# Editing a nanobody against UPF0235 protein D0433_08540

The target is the bacterial UPF0235 protein D0433_08540.

Target sequence: MSGKYIAVYVHPRARQRRIALRGENRYEVWVPEAPADGAANKAVQRLLAEALTVAPSRLALIRGHTSRKKVFQLMSA

Starting nanobody, numbered sequentially along the chain: QVQLVETGGGLVQPGGSLRLSCTASGFTFSKRAMTWYRQAPGKQRELVAVINASARIENYTDSVRGRFTISRDNTKNMVYLQMNSLKPEDTAVYYCNVFDSDSWGQGTQVTVSS

Predicted structure:
């Protein structure tokens, strides 16, 4: 299996947008968006991409589409 | 090729401070996130801090939050780690890197002991 995996624990409906490092390739993320309709997932992807300075398209959500525990795969450039 | 040179390590007493520097080359520094890692004897290398290209987002592991500050100077291709309130458990070889790189410098030793 190629590519790096990044685990994210998500707090939807948060008062502010925030990201925190919790360990090697592990983050906690707060977004104001609701957990339904994919809005929170896109917001999480964009914030993570900004924090790591990678294009959002390099971050594929591969697990946890409807869960607070998500896994993104960092695709090769 | 990515090249990384870490400096600024040394021997310091608990509660002391050190500032680490890293000179980076072989990539477009201003467009990449930068990291600090550390490796204590007998342990795996662990991520300590990340700073994005614009320096707007800085992230730290819980063990160093509030004590360490990552920063960068995009005009000099340098990244820094200001370490305050140092503890014996901070003893390690410290490495900078560009995010998602397998290239490593020699690191700089930080020893916190009385």
């Amino acid at each position: 299996m190629s590519g790096k995996y990044i685990a994210v624990y998500v707090h939807p409906r948060a008062r502010q947008r925030r990201i925190a490092l919790r360990g090697e390739n592990r983050y906690e993320v707060w977004v104001p968006e609701a957990p339904a309709d994919g809005a929170a997932n896109k917001a999480v992807q964009r914030l993570l991409a900004e924090a790591l300075t990678v294009a959002p398209s390099r971050l594929a959500l591969i697990r946890g589409h409807t869960s607070r525990k998500k896994v993104f795969q960092l695709m090769s450039a | 090729q990515v090249q990384l040179v870490e400096t600024g390590g040394g021997l310091v007493q608990p509660g002391g401070s050190l500032r680490l520097s890293c000179t980076a080359s072989g990539f477009t520094f201003s467009k990449r996130a930068m990291t600090w890692y550390r490796q204590a004897p007998g342990k795996q290398r662990e991520l300590v801090a990340v700073i994005n290209a614009s320096a707007r987002i800085e992230n730290y592991t819980d063990s160093v939050r509030g004590r360490f500050t990552i920063s960068r100077d995009n005009t000099k291709n340098m990244v820094y780690l200001q370490m305050n309130s140092l503890k014996p458990e901070d003893t390690a070889v410290y490495y900078c890197n560009v995010f998602d790189s397998d290239s490593w410098g020699q690191g700089t030793q930080v020893t916190v002991s009385s």

All structures here are predictions, and every binding outcome is computed from them rather than measured.

1. F99Y, in the binder's CDR3, is predicted to be harmless, and the starting design remains the reference, the best design so far. Either ring rests against target L52, V54 and L74, although binder N59 loses contact with target I19. This hydrophobic patch appears to accept the added hydroxyl.

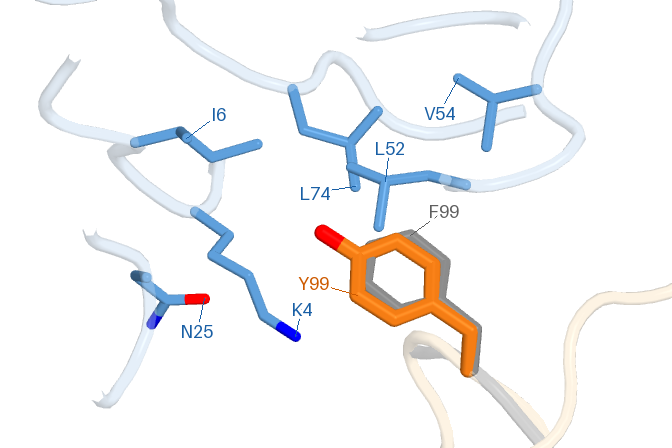
F99Y, with the old side chain gray, the new one orange and target residues, including L52, V54 and L74, blue. In every panel, a dashed line is a polar contact in that particular model; the text follows the consensus of the predictions, so the two can differ.

2. N59Y, in CDR2, sends computed binding sharply down. The asparagine lies against target I19 and L21 and hydrogen-bonds to the L21 backbone. The variant has no reliable bound arrangement, perhaps because tyrosine is too bulky to sit beside this strand.

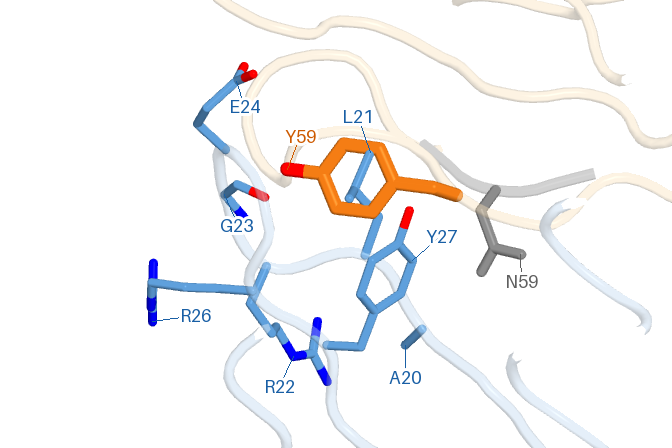
N59Y laid onto the reference pose, near target L21, R22 and Y27.

3. D100N, in CDR3, is expected to hurt. Aspartate forms salt bridges with target K4 and R58, whereas asparagine offers only a hydrogen bond to K4. Both touch target L74 and are similar in size, so the missing negative charge is the likely cause.

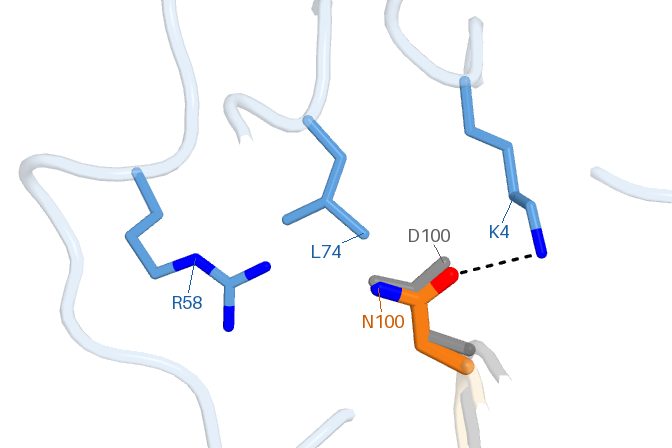
D100N beside target K4, R58 and L74.

4. The variant combining A33G in CDR1, A53N in CDR2 and D100L scores far below the reference. Beforehand, binder A33 touches target L52, binder A53 makes a backbone hydrogen bond to target T53, and binder D100 supplies the salt bridges. Leucine cannot replace that charge, but the variant's placement is uncertain and no single edit can be blamed.

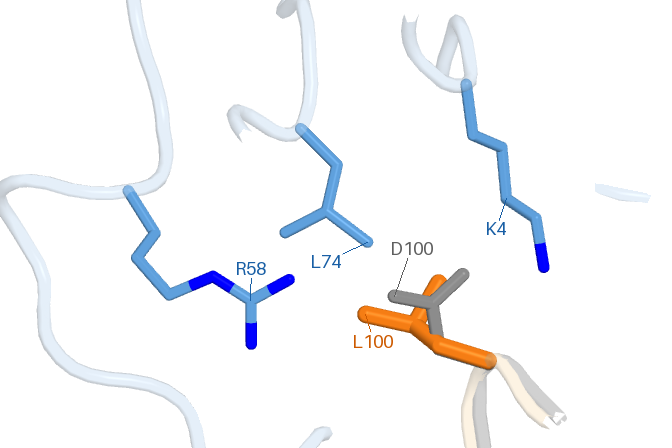
D100L superimposed on the reference pose, with target K4, R58 and L74.

5. R32N, in CDR1, is predicted to diminish binding. Arginine and asparagine both merely graze target T53, so the contacts do not explain the loss.

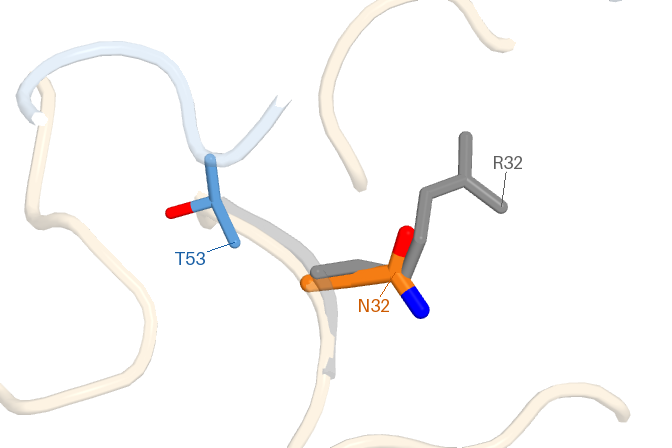
R32N next to target T53.

6. With N52L, in CDR2, computed binding drops steeply. The asparagine hydrogen-bonds to the backbone of target E50 and rests on target A51, both in a helix. Leucine's side chain cannot make that bond, which may be why the variant finds no convincing position on the target.

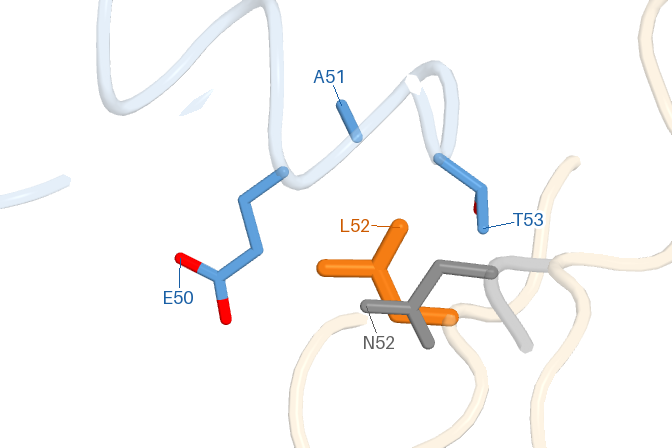
N52L near target E50, A51 and T53.

7. Together, R32Y, A53S and D100Y are expected to hurt greatly. The first two edits alter binder residues beside target T53, and the third removes the acid paired with target K4 and R58. No dependable complex emerges. Lost charge and added bulk are plausible causes, but their effects cannot be separated.

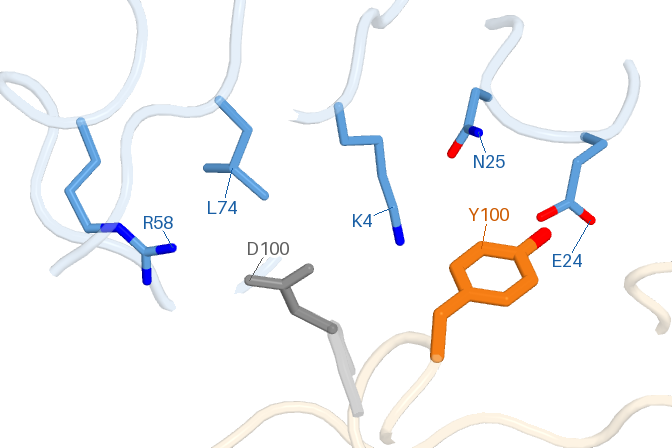
D100Y laid onto the reference pose, among target residues including K4, R58 and L74.

8. F99L scores far below the reference. Phenylalanine covers target L52, V54 and L74, while the leucine variant cannot be placed with confidence. Since tyrosine is tolerated, the patch seems to need a broad aromatic face that a smaller, branched hydrophobic side chain cannot supply.

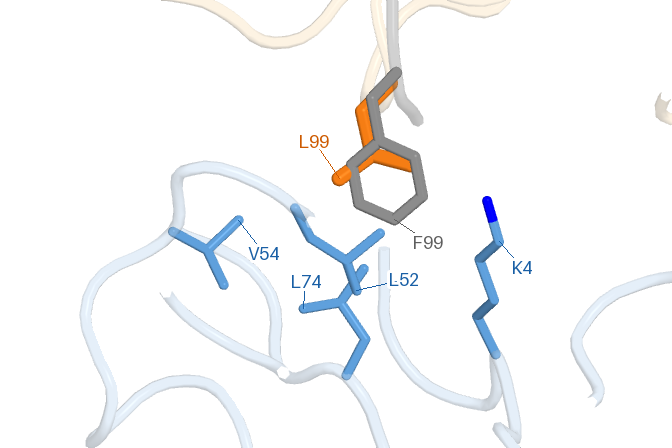
F99L with target K4, L52, V54 and L74.

9. A33F is predicted to diminish binding severely. The alanine's methyl group sits against target L52, and with phenylalanine the binding mode becomes uncertain. A larger hydrophobic group helps only where there is space to fill, and here there is probably little.

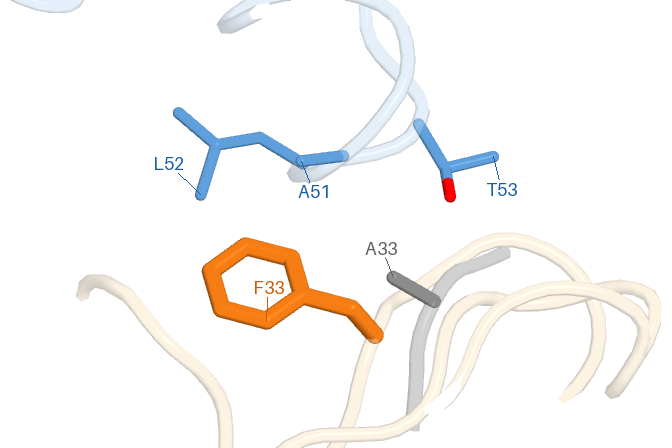
A33F beside target A51, L52 and T53.

10. With A53S, F99Y and D100E, computed binding goes up, and all three edits pass into the new reference. Binder S53 keeps the packing and backbone hydrogen bond with target T53. Binder Y99 still covers the hydrophobic patch and now hydrogen-bonds to target K4. Binder E100 retains the salt bridge to target R58 and the contact with L74, but gives up the bridge to K4. Sharing the two basic residues between a hydroxyl and a longer acid may suit this surface. F99Y alone is neutral, however, and the gain can be assigned only to the combination.

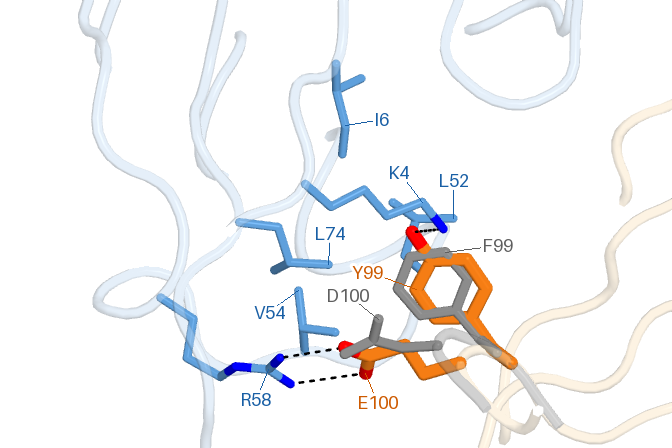
F99Y and D100E among target residues including K4, L52, V54, R58 and L74.

11. E100V is expected to hurt relative to this new reference. The salt bridge to target R58 disappears, and valine only brushes target K4 and L74. Elsewhere, binder framework residue Y37 loses contact with target E24. As with D100N, the result suggests that the position benefits from an acid.

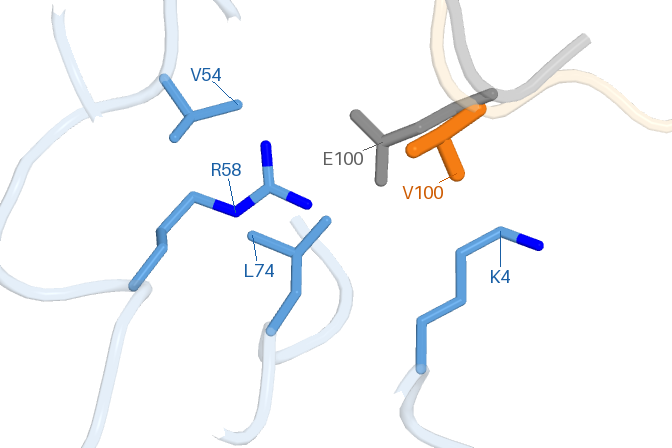
E100V near target K4, V54, R58 and L74.

12. A33D takes computed binding far down. It puts a carboxylate where alanine meets target L52, and no trustworthy pose results. Burying a charge against a hydrophobic side chain is usually costly. Taken with A33F, this suggests a site suited to something both small and nonpolar.

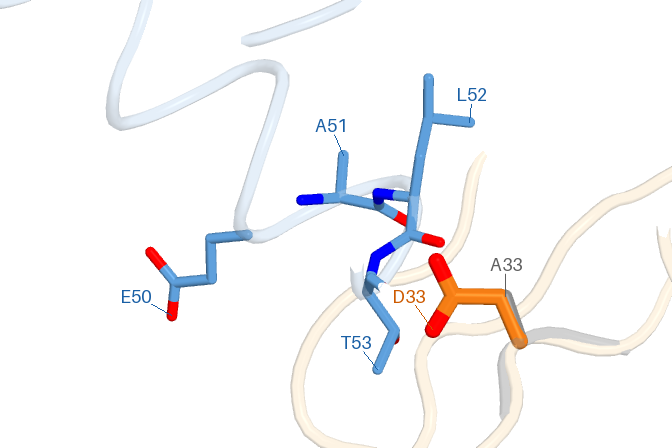
A33D superimposed on the reference pose, with target E50, A51, L52 and T53.

13. N59T is predicted to boost binding and is carried forward. In the reference at this stage, the asparagine touches target I19, and threonine does the same. Elsewhere, binder R65 no longer lies close to the like charge of target R22. Reduced repulsion or a better fit of threonine's methyl group could contribute, although the contacts do not settle the cause.

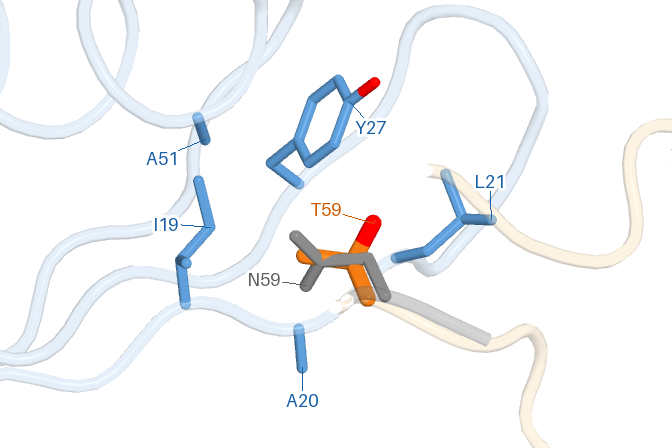
N59T beside target residues including I19, L21 and Y27.

14. The variant carrying R32M, T59D and Y99L scores far below the reference. It changes a residue skimming target T53, puts a charge where threonine meets target I19, and removes the ring that covers the hydrophobic patch and bonds to target K4. Its placement is unreliable. The earlier F99L result makes Y99L a likely contributor, without clearing the other edits.

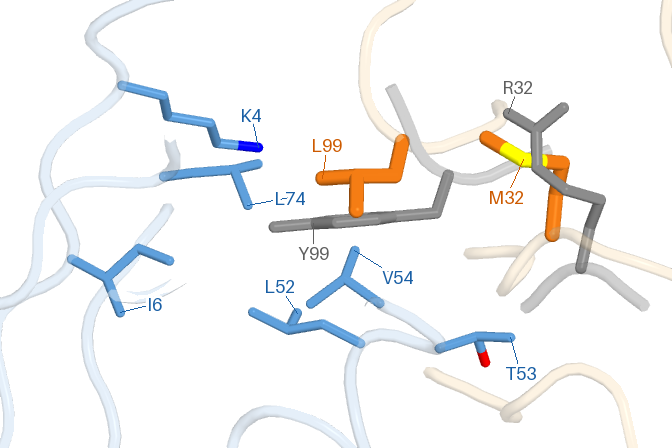
Y99L and R32M with target residues including K4, L52, T53, V54 and L74.

15. After E100G, computed binding goes down. Glutamate pairs with target R58, whereas glycine makes no lasting contact with the target. Glycine may also loosen CDR3, but the loss of charge is what this edit shares with the asparagine and valine replacements.

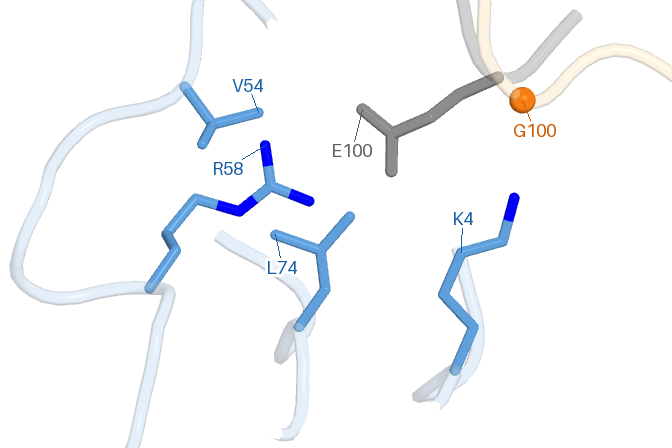
E100G near target K4, V54, R58 and L74.

16. Y99R is predicted to be very harmful. Tyrosine lies across target L52, V54 and L74 and hydrogen-bonds to target K4, while the arginine variant has no well-defined pose. A flexible, positive side chain is probably a poor match for a hydrophobic patch bordered by lysine and arginine.

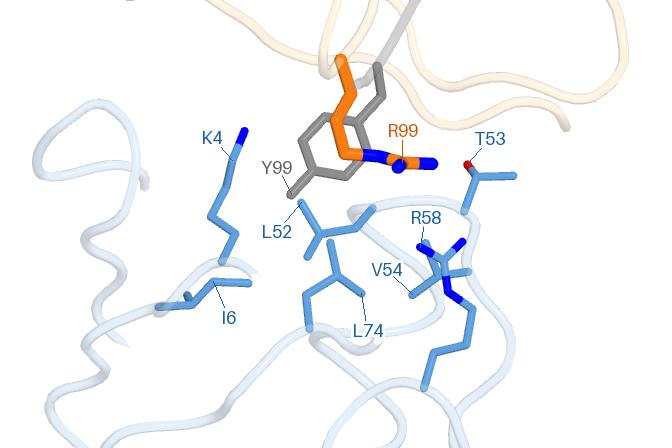
Y99R among target residues including K4, L52, V54, R58 and L74.

17. E58K, in CDR2, is expected to help and joins the reference. Neither glutamate nor lysine makes a persistent contact with the target. Elsewhere, binder Y99 gains packing against target K4, and binder R65 again approaches the like charge of target R22. The effect may be indirect, and these contacts do not clearly explain it.

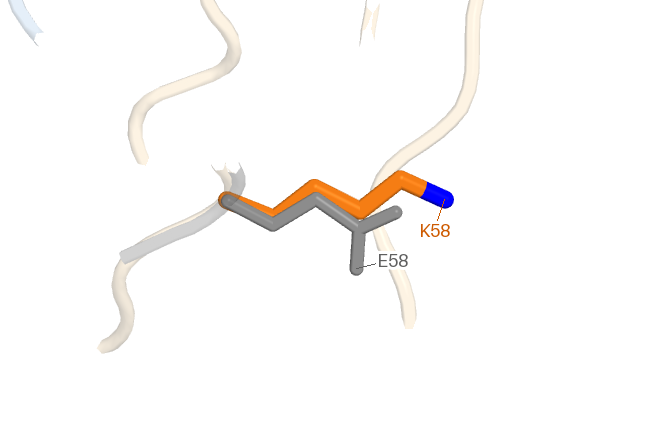
E58K, with no target residue close enough to be drawn.

The best design overall carries A53S, E58K, N59T, F99Y and D100E. Its computed binding is far above that of the starting nanobody, and its interface is predicted with confidence.

Final sequence: QVQLVETGGGLVQPGGSLRLSCTASGFTFSKRAMTWYRQAPGKQRELVAVINSSARIKTYTDSVRGRFTISRDNTKNMVYLQMNSLKPEDTAVYYCNVYESDSWGQGTQVTVSS

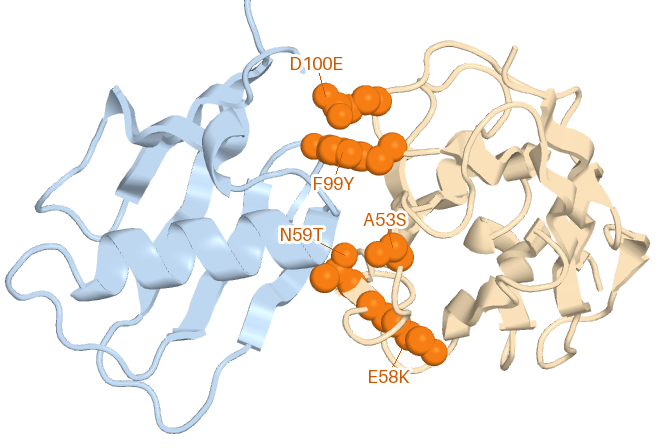
The whole final complex, with the target pale blue, the binder pale orange and side chains that differ from the start as orange spheres.

For this target, the predictions favor an aromatic residue followed by an acid in the binder's CDR3. Phenylalanine or tyrosine at 99 covers target L52, V54 and L74, and tyrosine can also hydrogen-bond to target K4. Aspartate or glutamate at 100 pairs with target R58.

In CDR1 and CDR2, they favor compact side chains: alanine at 33 against target L52, asparagine at 52 bonded to the backbone of target E50, and threonine at 59 against target I19 and L21. Alanine and serine at 53 both preserve the backbone hydrogen bond to target T53. Arginine at 32 and lysine at 58 are also preferred, despite little or no direct contact.

The final model adds support from binder positions that no variant tests. Binder R56 and D62 form salt bridges with target E50 and R22, respectively, and binder Y37 hydrogen-bonds to target E24. Binder L47 rests on target L21, and binder I57 on target E50 and A51.

The predictions argue against bulk or negative charge at binder position 33, leucine at 52, a large ring at 59, loss of the aromatic ring at 99 and loss of the acid at 100.